# Side-chain swaps in a minibinder against a nitrate reductase heme-binding domain

The target is the cytochrome b5 heme-binding domain of nitrate reductase [NADPH] from Phytophthora infestans: LPLIFADEVAKHNSKKSCWFICRDLVYDATPFLDEHPGGATSILLCGGTDCTDEFESIHSTKAWQMLKKYCIGRCS

The starting design is an 89-residue minibinder: MSVKKTVDVLMEFLMMVTEHNMNDPAVKQASKDLLEGNGIGYEEAKKWLRKVFANFHEENPDIIVDLLKPKHREMFREHLKREVAKAMQ

This is the structural model for those sequences.
């Protein structure tokens, strides 16, 4: 996996490009937002930030199952 | 501020996030004015609302909440009402 700095992740905080960090992995949620424009709100609140605590509690949910496949790197 | 008013303000904020581009400075400022004008910290509300959404998905694991769908918006509003009531205890 590529290494991605947190400062770079922080730039991706909009509907146009939305990344988040969970357990030191970086996820690009942008394709999900494109497919689910009204389902974007919770992810946009996390955009550009570390949301490990929030996503650890929902690993068995449909929302997480759809998002986990968008891992693009490891945060450093 | 009452539970009902708090819920109304937070739902209005969430609909701004849902319906608009939050990187537009005017939209961002309007959302900050909405929250802070009602005594709600902007960054604190965003952080707390992330947890509220996580709890909603724990309780409704087969739903991806979509605030543009009236049924989901009603379900989420009722959930938010319970969470605000707990926080104000």
């Amino acid at each position: 996996l590529p290494l991605i700095f947190a400062d770079e992740v922080a730039k991706h905080n909009s509907k146009k490009s939305c990344w988040f960090i969970c357990r030191d992995l970086v996820y690009d949620a942008t394709p999900f937002l494109d497919e689910h424009p009204g389902g974007a709100t919770s992810i946009l609140l996390c955009g550009g930030t570390d949301c490990t605590d929030e996503f650890e509690s929902i690993h068995s949910t449909k929302a997480w199952q759809m998002l986990k496949k968008y891992c693009i790197g490891r945060c450093s | 501020m009452s539970v009902k008013k708090t819920v109304d303000v937070l739902m209005e904020f969430l609909m701004m996030v849902t319906e608009h581009n939050m990187n537009d400075p005017a939209v961002k400022q309007a959302s900050k004015d909405l929250l802070e004008g009602n005594g709600i910290g902007y960054e604190e509300a965003k952080k707390w609302l992330r947890k509220v959404f996580a709890n909603f998905h724990e309780e409704n694991p087969d739903i991806i909440v979509d605030l543009l769908k009236p049924k989901h918006r009603e379900m989420f509003r009722e959930h938010l009402k319970r969470e605000v009531a707990k926080a104000m205890q």

The site centres on the target's helical Thr41, Leu44 and Leu45, which the binder covers with Phe13 and Val17 from helix 1 and Phe53 from helix 3. Nearby, binder Arg50 pairs with target Glu54, while binder loops reach target Ser14, Gly38 and Lys62. All structures and binding effects described here are computed, not measured. Each mutant is compared with the parent sequence, the best design up to that point.

## 1. H57F+L68D

With H57F+L68D, the binder likely ranks alongside the parent sequence, which is retained. In binder helix 3, Phe57 rests against target Ile58, which histidine only grazed. Binder Asp68 keeps leucine's contact with target Gly38 and adds a hydrogen bond to its backbone. Losses elsewhere, including the hydrogen bond between binder His20 and target Lys15, may offset these gains.

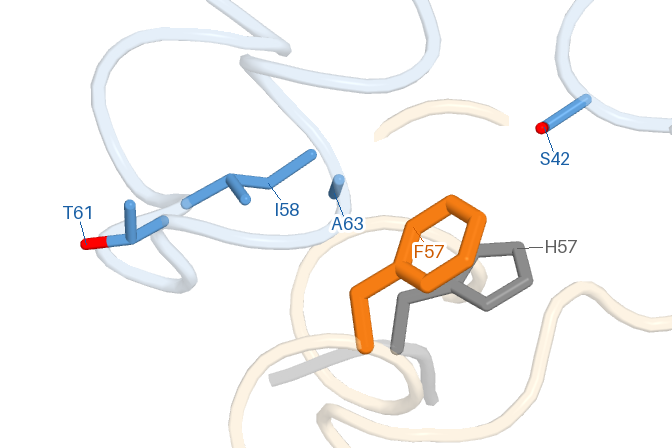
H57F is shown with the old side chain in gray, the new in orange, and target Ser42, Ile58, Thr61 and Ala63 in blue. In every panel, a dashed line is a polar contact in that particular model; a bond that most other predictions lack is treated as absent in the text.

## 2. N21D+I64K

Bearing N21D+I64K, the binder is predicted to bind more strongly, and both swaps are carried forward. The binder's loop residue Ile64 lay against target Phe32, Lys62, Ala63 and Met66. In a shifted pose, Lys64 instead meets target Pro37 and hydrogen-bonds to the Asp34 backbone. Binder Asp21 brushes target Asn13 and Ser14, whereas asparagine had no stable contact. Lysine plausibly suits an exposed backbone carbonyl, but neither swap can be credited alone.

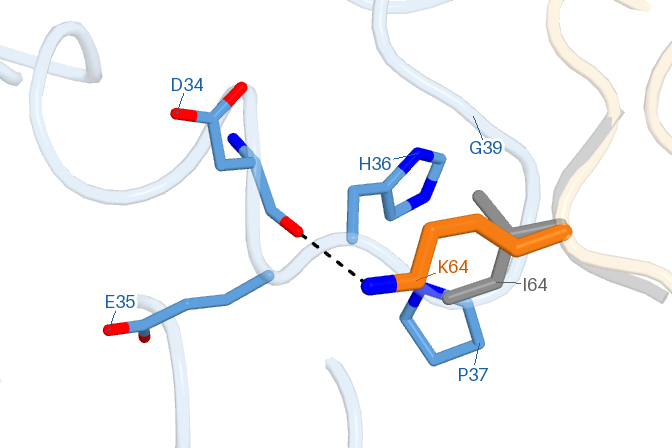
I64K is shown near target Asp34, His36 and Pro37, with the old binder laid onto the new pose.

## 3. T18Y+K64Y

If T18Y+K64Y goes ahead, the parent sequence is expected to remain the better binder by far. Binder Thr18 hydrogen-bonded to target Thr41 and Lys15, and binder Lys64 to target Asp34. The mutant cannot be placed reliably on the target, so its contacts are unknown, although either bulky ring might disrupt a close polar fit.

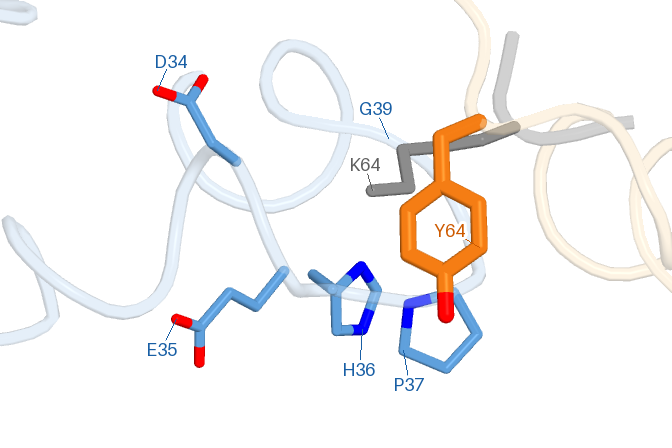
K64Y is shown with target Asp34, His36 and Pro37.

## 4. V17W+L68D

Should V17W+L68D be adopted, the target is predicted to be held more weakly, so the pair is dropped. Binder Trp17 keeps valine's contacts with target Leu44 and Leu45 and also reaches Asn13. Binder Asp68 forms a salt bridge with target Lys15, which leucine scarcely met. These added contacts do not explain the decline.

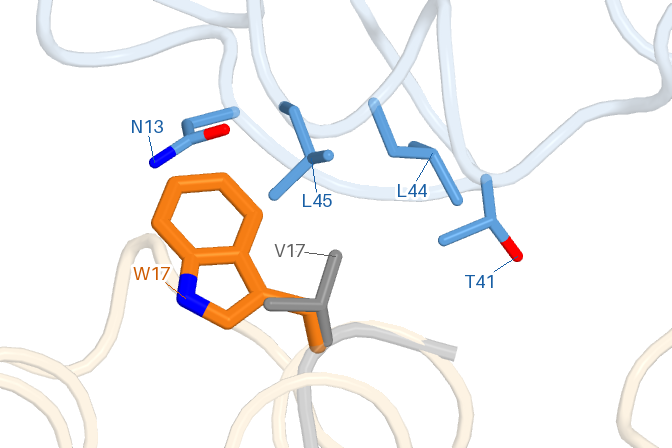
V17W is shown with target Asn13, Thr41, Leu44 and Leu45.

## 5. N23S

Owing to N23S, the modelled complex strengthens, and the swap joins the parent sequence. The binder's loop residue Asn23 hydrogen-bonded to the backbone of target Lys11 and Asn13. Serine keeps the bond to Lys11 and nestles against that residue, while binder Met22 gains a backbone-to-backbone bond with target Asn13 and binder Asp21 settles on target Ser14. The shorter side chain probably lets the whole loop seat better.

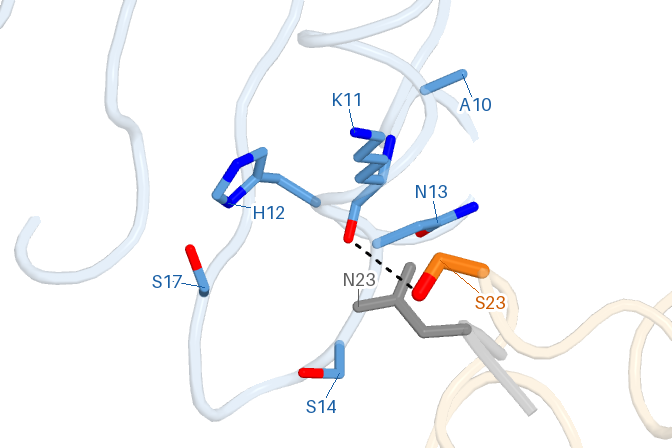
N23S is shown with target Lys11, His12, Asn13 and Ser14.

## 6. D21S+F53W

With D21S+F53W, the binder likely ranks far below the parent sequence. Binder Phe53 covered target Thr41, Ser42 and Leu45; tryptophan gains a hydrogen bond to the target's Gly38 backbone but loses Leu45, as does binder Phe13. Binder Ser21 only skims target Ser14. Poorer burial of the leucine, a looser loop, or both could be responsible.

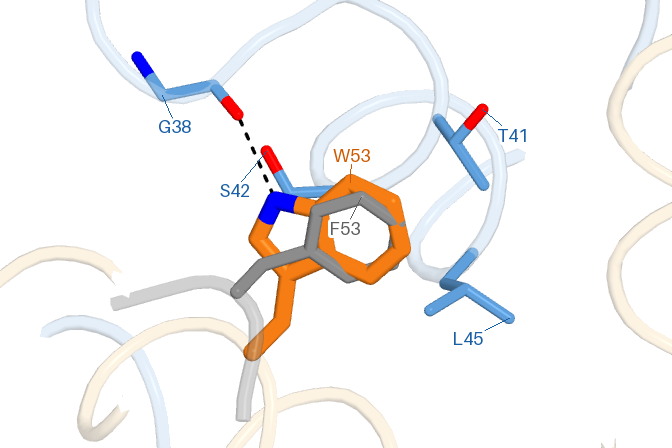
F53W is shown with target Gly38, Thr41, Ser42 and Leu45.

## 7. D21S+R82K

Bearing D21S+R82K, the binder is predicted to bind less strongly, and neither swap is kept. Binder position 82, in helix 4, has no lasting target contact as either arginine or lysine. Binder Ser21 again reduces aspartate's packing against target Ser14 to a glancing touch, making it the likelier, though unproven, cause.

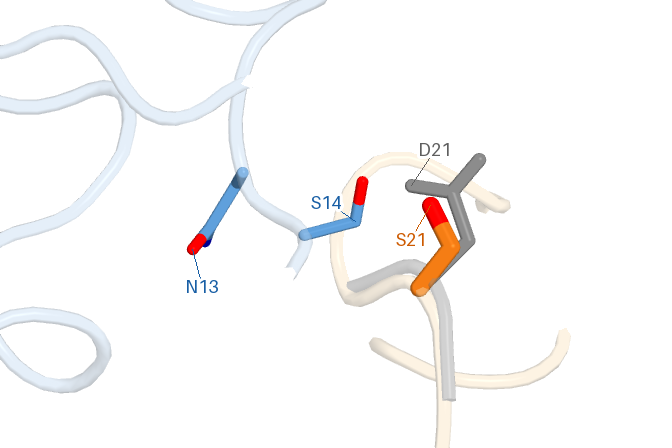
D21S is shown with target Asn13 and Ser14.

## 8. D21T

If D21T is introduced, the parent sequence is expected to be much the better binder. Threonine hydrogen-bonds to target Ser14, where aspartate packed, but binder Met22 loses its backbone bond with target Asn13 and binder Ser23 releases target Lys11. This lone swap shows that position 21 matters: branching or loss of charge may rearrange the loop at a cost the new bonds cannot repay.

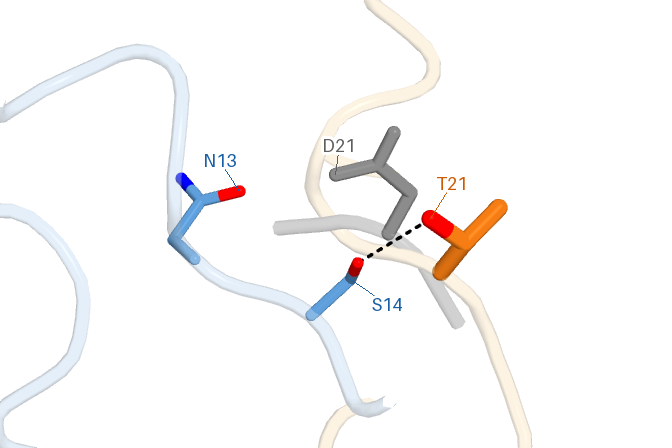
D21T is shown with target Asn13 and Ser14.

## 9. D21N+K64W

Should D21N+K64W be adopted, the computed hold on the target weakens, so the parent sequence stands. Binder Asn21 still lies against target Ser14 but lacks aspartate's charge. Binder Trp64 spreads over target Asp34 through Pro37, yet forfeits lysine's hydrogen bond to the Asp34 backbone. Either polar feature may be worth more than the broader packing.

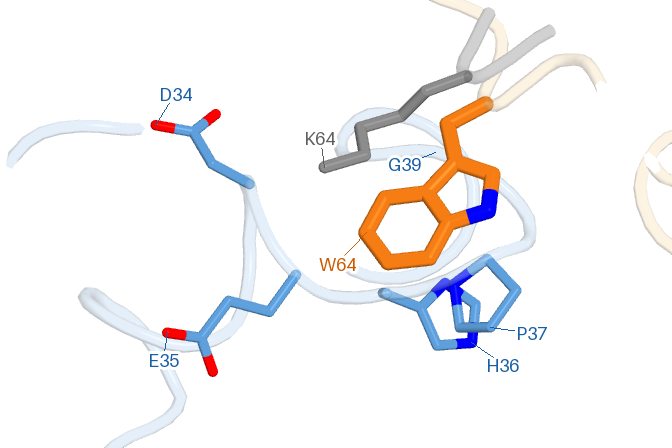
K64W is shown with target Asp34, Glu35, His36 and Pro37.

## 10. M16R+R50M

Owing to M16R+R50M, the complex is predicted to strengthen, and this mutant becomes the parent sequence. In binder helix 3, Met50 preserves arginine's packing against target Leu45, Cys46 and Glu54, while giving up the Glu54 salt bridge and a hydrogen bond to the Leu45 backbone. A neutral side chain may be cheaper to bury on this partly nonpolar patch. Binder position 16 has no stable target contact before or after, but could contribute indirectly.

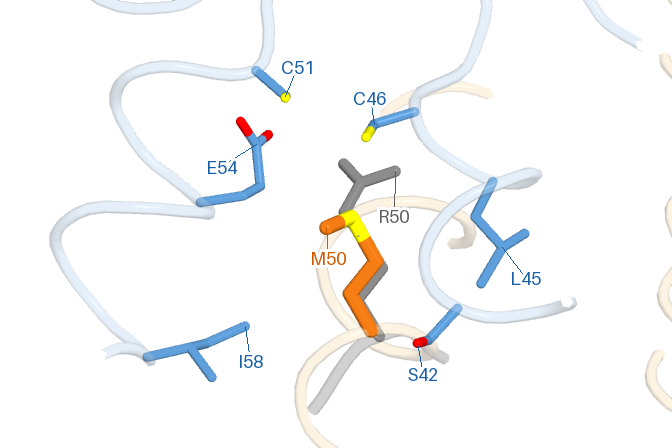
R50M is shown with target Leu45, Cys46 and Glu54.

## 11. M22Q

With M22Q, the binder likely ranks level with the parent sequence, which keeps methionine. Both residues lean on target Asn13 and pair with it backbone to backbone. That bond needs no particular side chain, which may explain the tolerance.

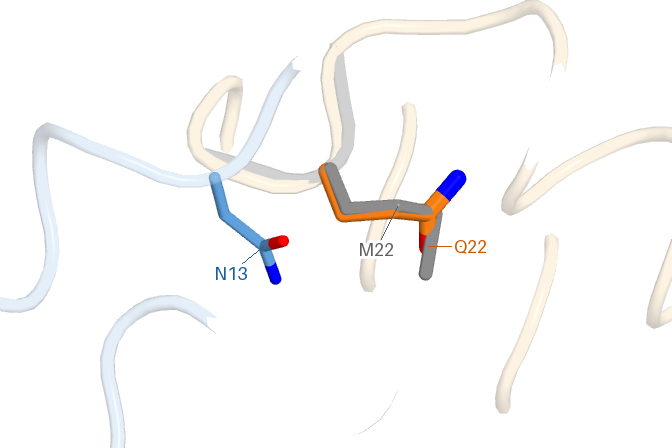
M22Q is shown with target Asn13.

## 12. M22L+M50Y

Bearing M22L+M50Y, the binder binds with roughly unchanged predicted strength, and the swaps are not retained. Binder Leu22 preserves the backbone pairing with target Asn13. Binder Tyr50 leaves target Leu45, keeps Cys46 and Glu54, reaches Ser42 and Ile58, and hydrogen-bonds to His59. The exchange appears about even.

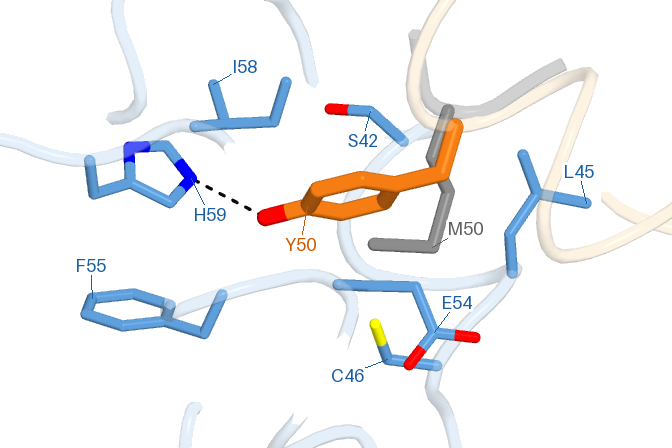
M50Y is shown with target Ser42, Leu45, Cys46, Glu54, Ile58 and His59.

## 13. V17W+V65D

If V17W+V65D goes ahead, the parent sequence is expected to remain far superior. Binder Trp17 touches target Leu44 and Leu45 as valine did, but binder Thr18 loses its hydrogen bond to target Thr41, and binder Met50 leaves target Leu45. The binder's loop residue Asp65 gives up valine's faint contact with target Gly38, Gly39 and Ala40. Crowding by tryptophan and an ill-placed charge are both plausible causes.

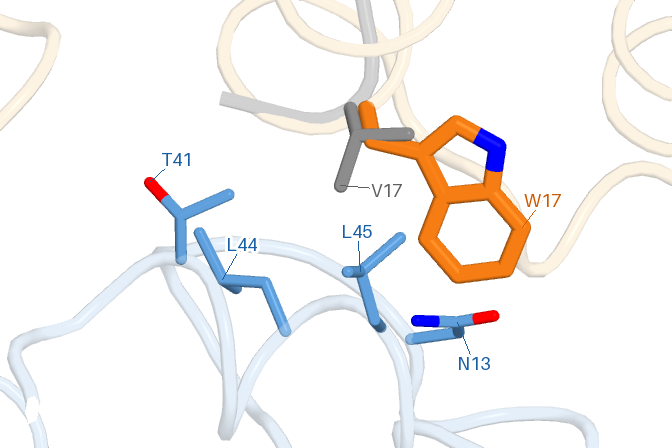
V17W is shown with target Thr41, Leu44 and Leu45.

## 14. M50R+V65P

Should M50R+V65P be adopted, the target is predicted to be held slightly more weakly, so both swaps are set aside. Binder Arg50 recovers its salt bridge with target Glu54 and its bond to the Leu45 backbone. Binder Pro65 sits against target Gly38 and Gly39, which valine only brushed. However, binder Lys46 and Lys47 lose target Leu45 and Glu54 respectively, perhaps outweighing the gains.

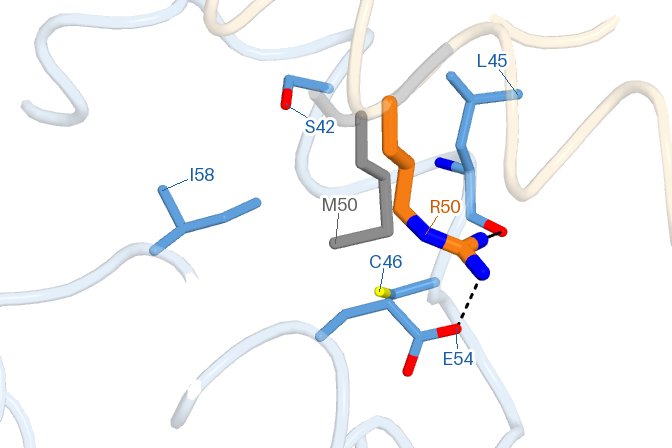
M50R is shown with target Leu45, Cys46 and Glu54.

## 15. M50R+K64I

Owing to M50R+K64I, the modelled complex weakens, and the parent sequence is kept. Binder Arg50 packs much as methionine did and bonds to the target's Ser42 backbone, without a salt bridge. Binder Ile64 touches target Glu35 but cannot reproduce lysine's bond to Asp34, and binder His57 loses target Gly38. A looser grip on this target loop may contribute, though the two reversions are not separated.

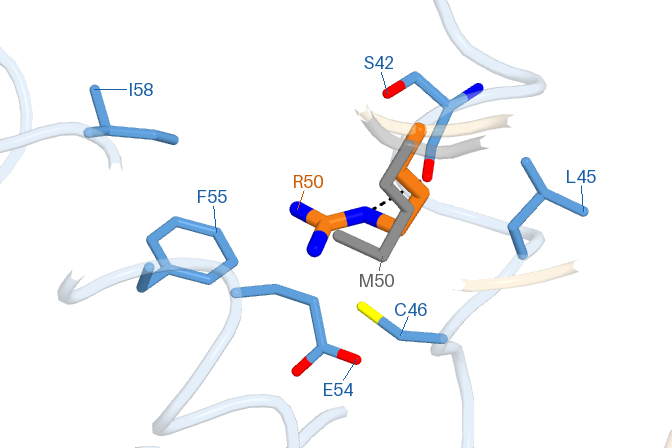
M50R is shown with target Ser42, Leu45, Cys46 and Glu54.

## The best design and what the target favors

The best design is mutant 10, which carries M16R+N21D+N23S+R50M+I64K relative to the start: MSVKKTVDVLMEFLMRVTEHDMSDPAVKQASKDLLEGNGIGYEEAKKWLMKVFANFHEENPDIKVDLLKPKHREMFREHLKREVAKAMQ

Its interface is modelled with confidence, and it is predicted to bind far better than the starting design.

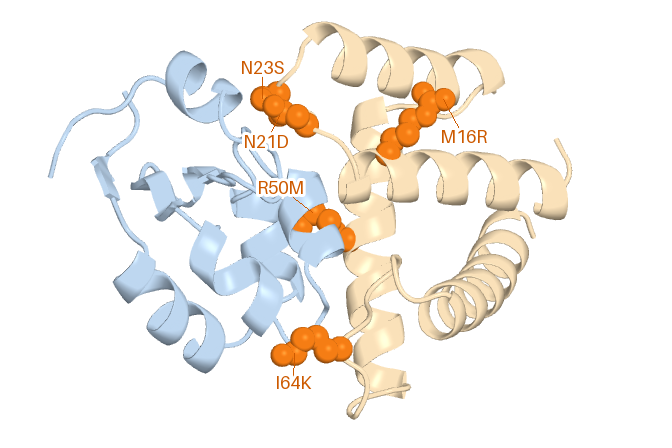
The final complex is shown with the target in pale blue, the binder in pale orange, and side chains that differ from the start as orange spheres.

The predictions favor a largely nonpolar cover over target Leu45, supplied by binder Phe13, Leu14, Val17, Met50 and Phe53, with binder Thr18 hydrogen-bonding to target Thr41 alongside. At binder position 50, designs with methionine or tyrosine fare better than those with arginine, although every comparison includes a second swap.

At the edges, the predictions favor polar residues that help the binder engage the target's backbone. Binder Asp21 and the small Ser23 suit the stretch from target Lys11 to Ser14, while binder position 22 accepts methionine, glutamine or leucine. Binder Lys64 and His57 bond to the backbone of target Asp34 and Pro37, respectively.

The predictions disfavor threonine at binder position 21 and, less conclusively because the swaps were paired, tryptophan at 17, 53 or 64 and tyrosine at 18 or 64. They generally favor preserving the fit of the core and loops over adding bulk or another salt bridge.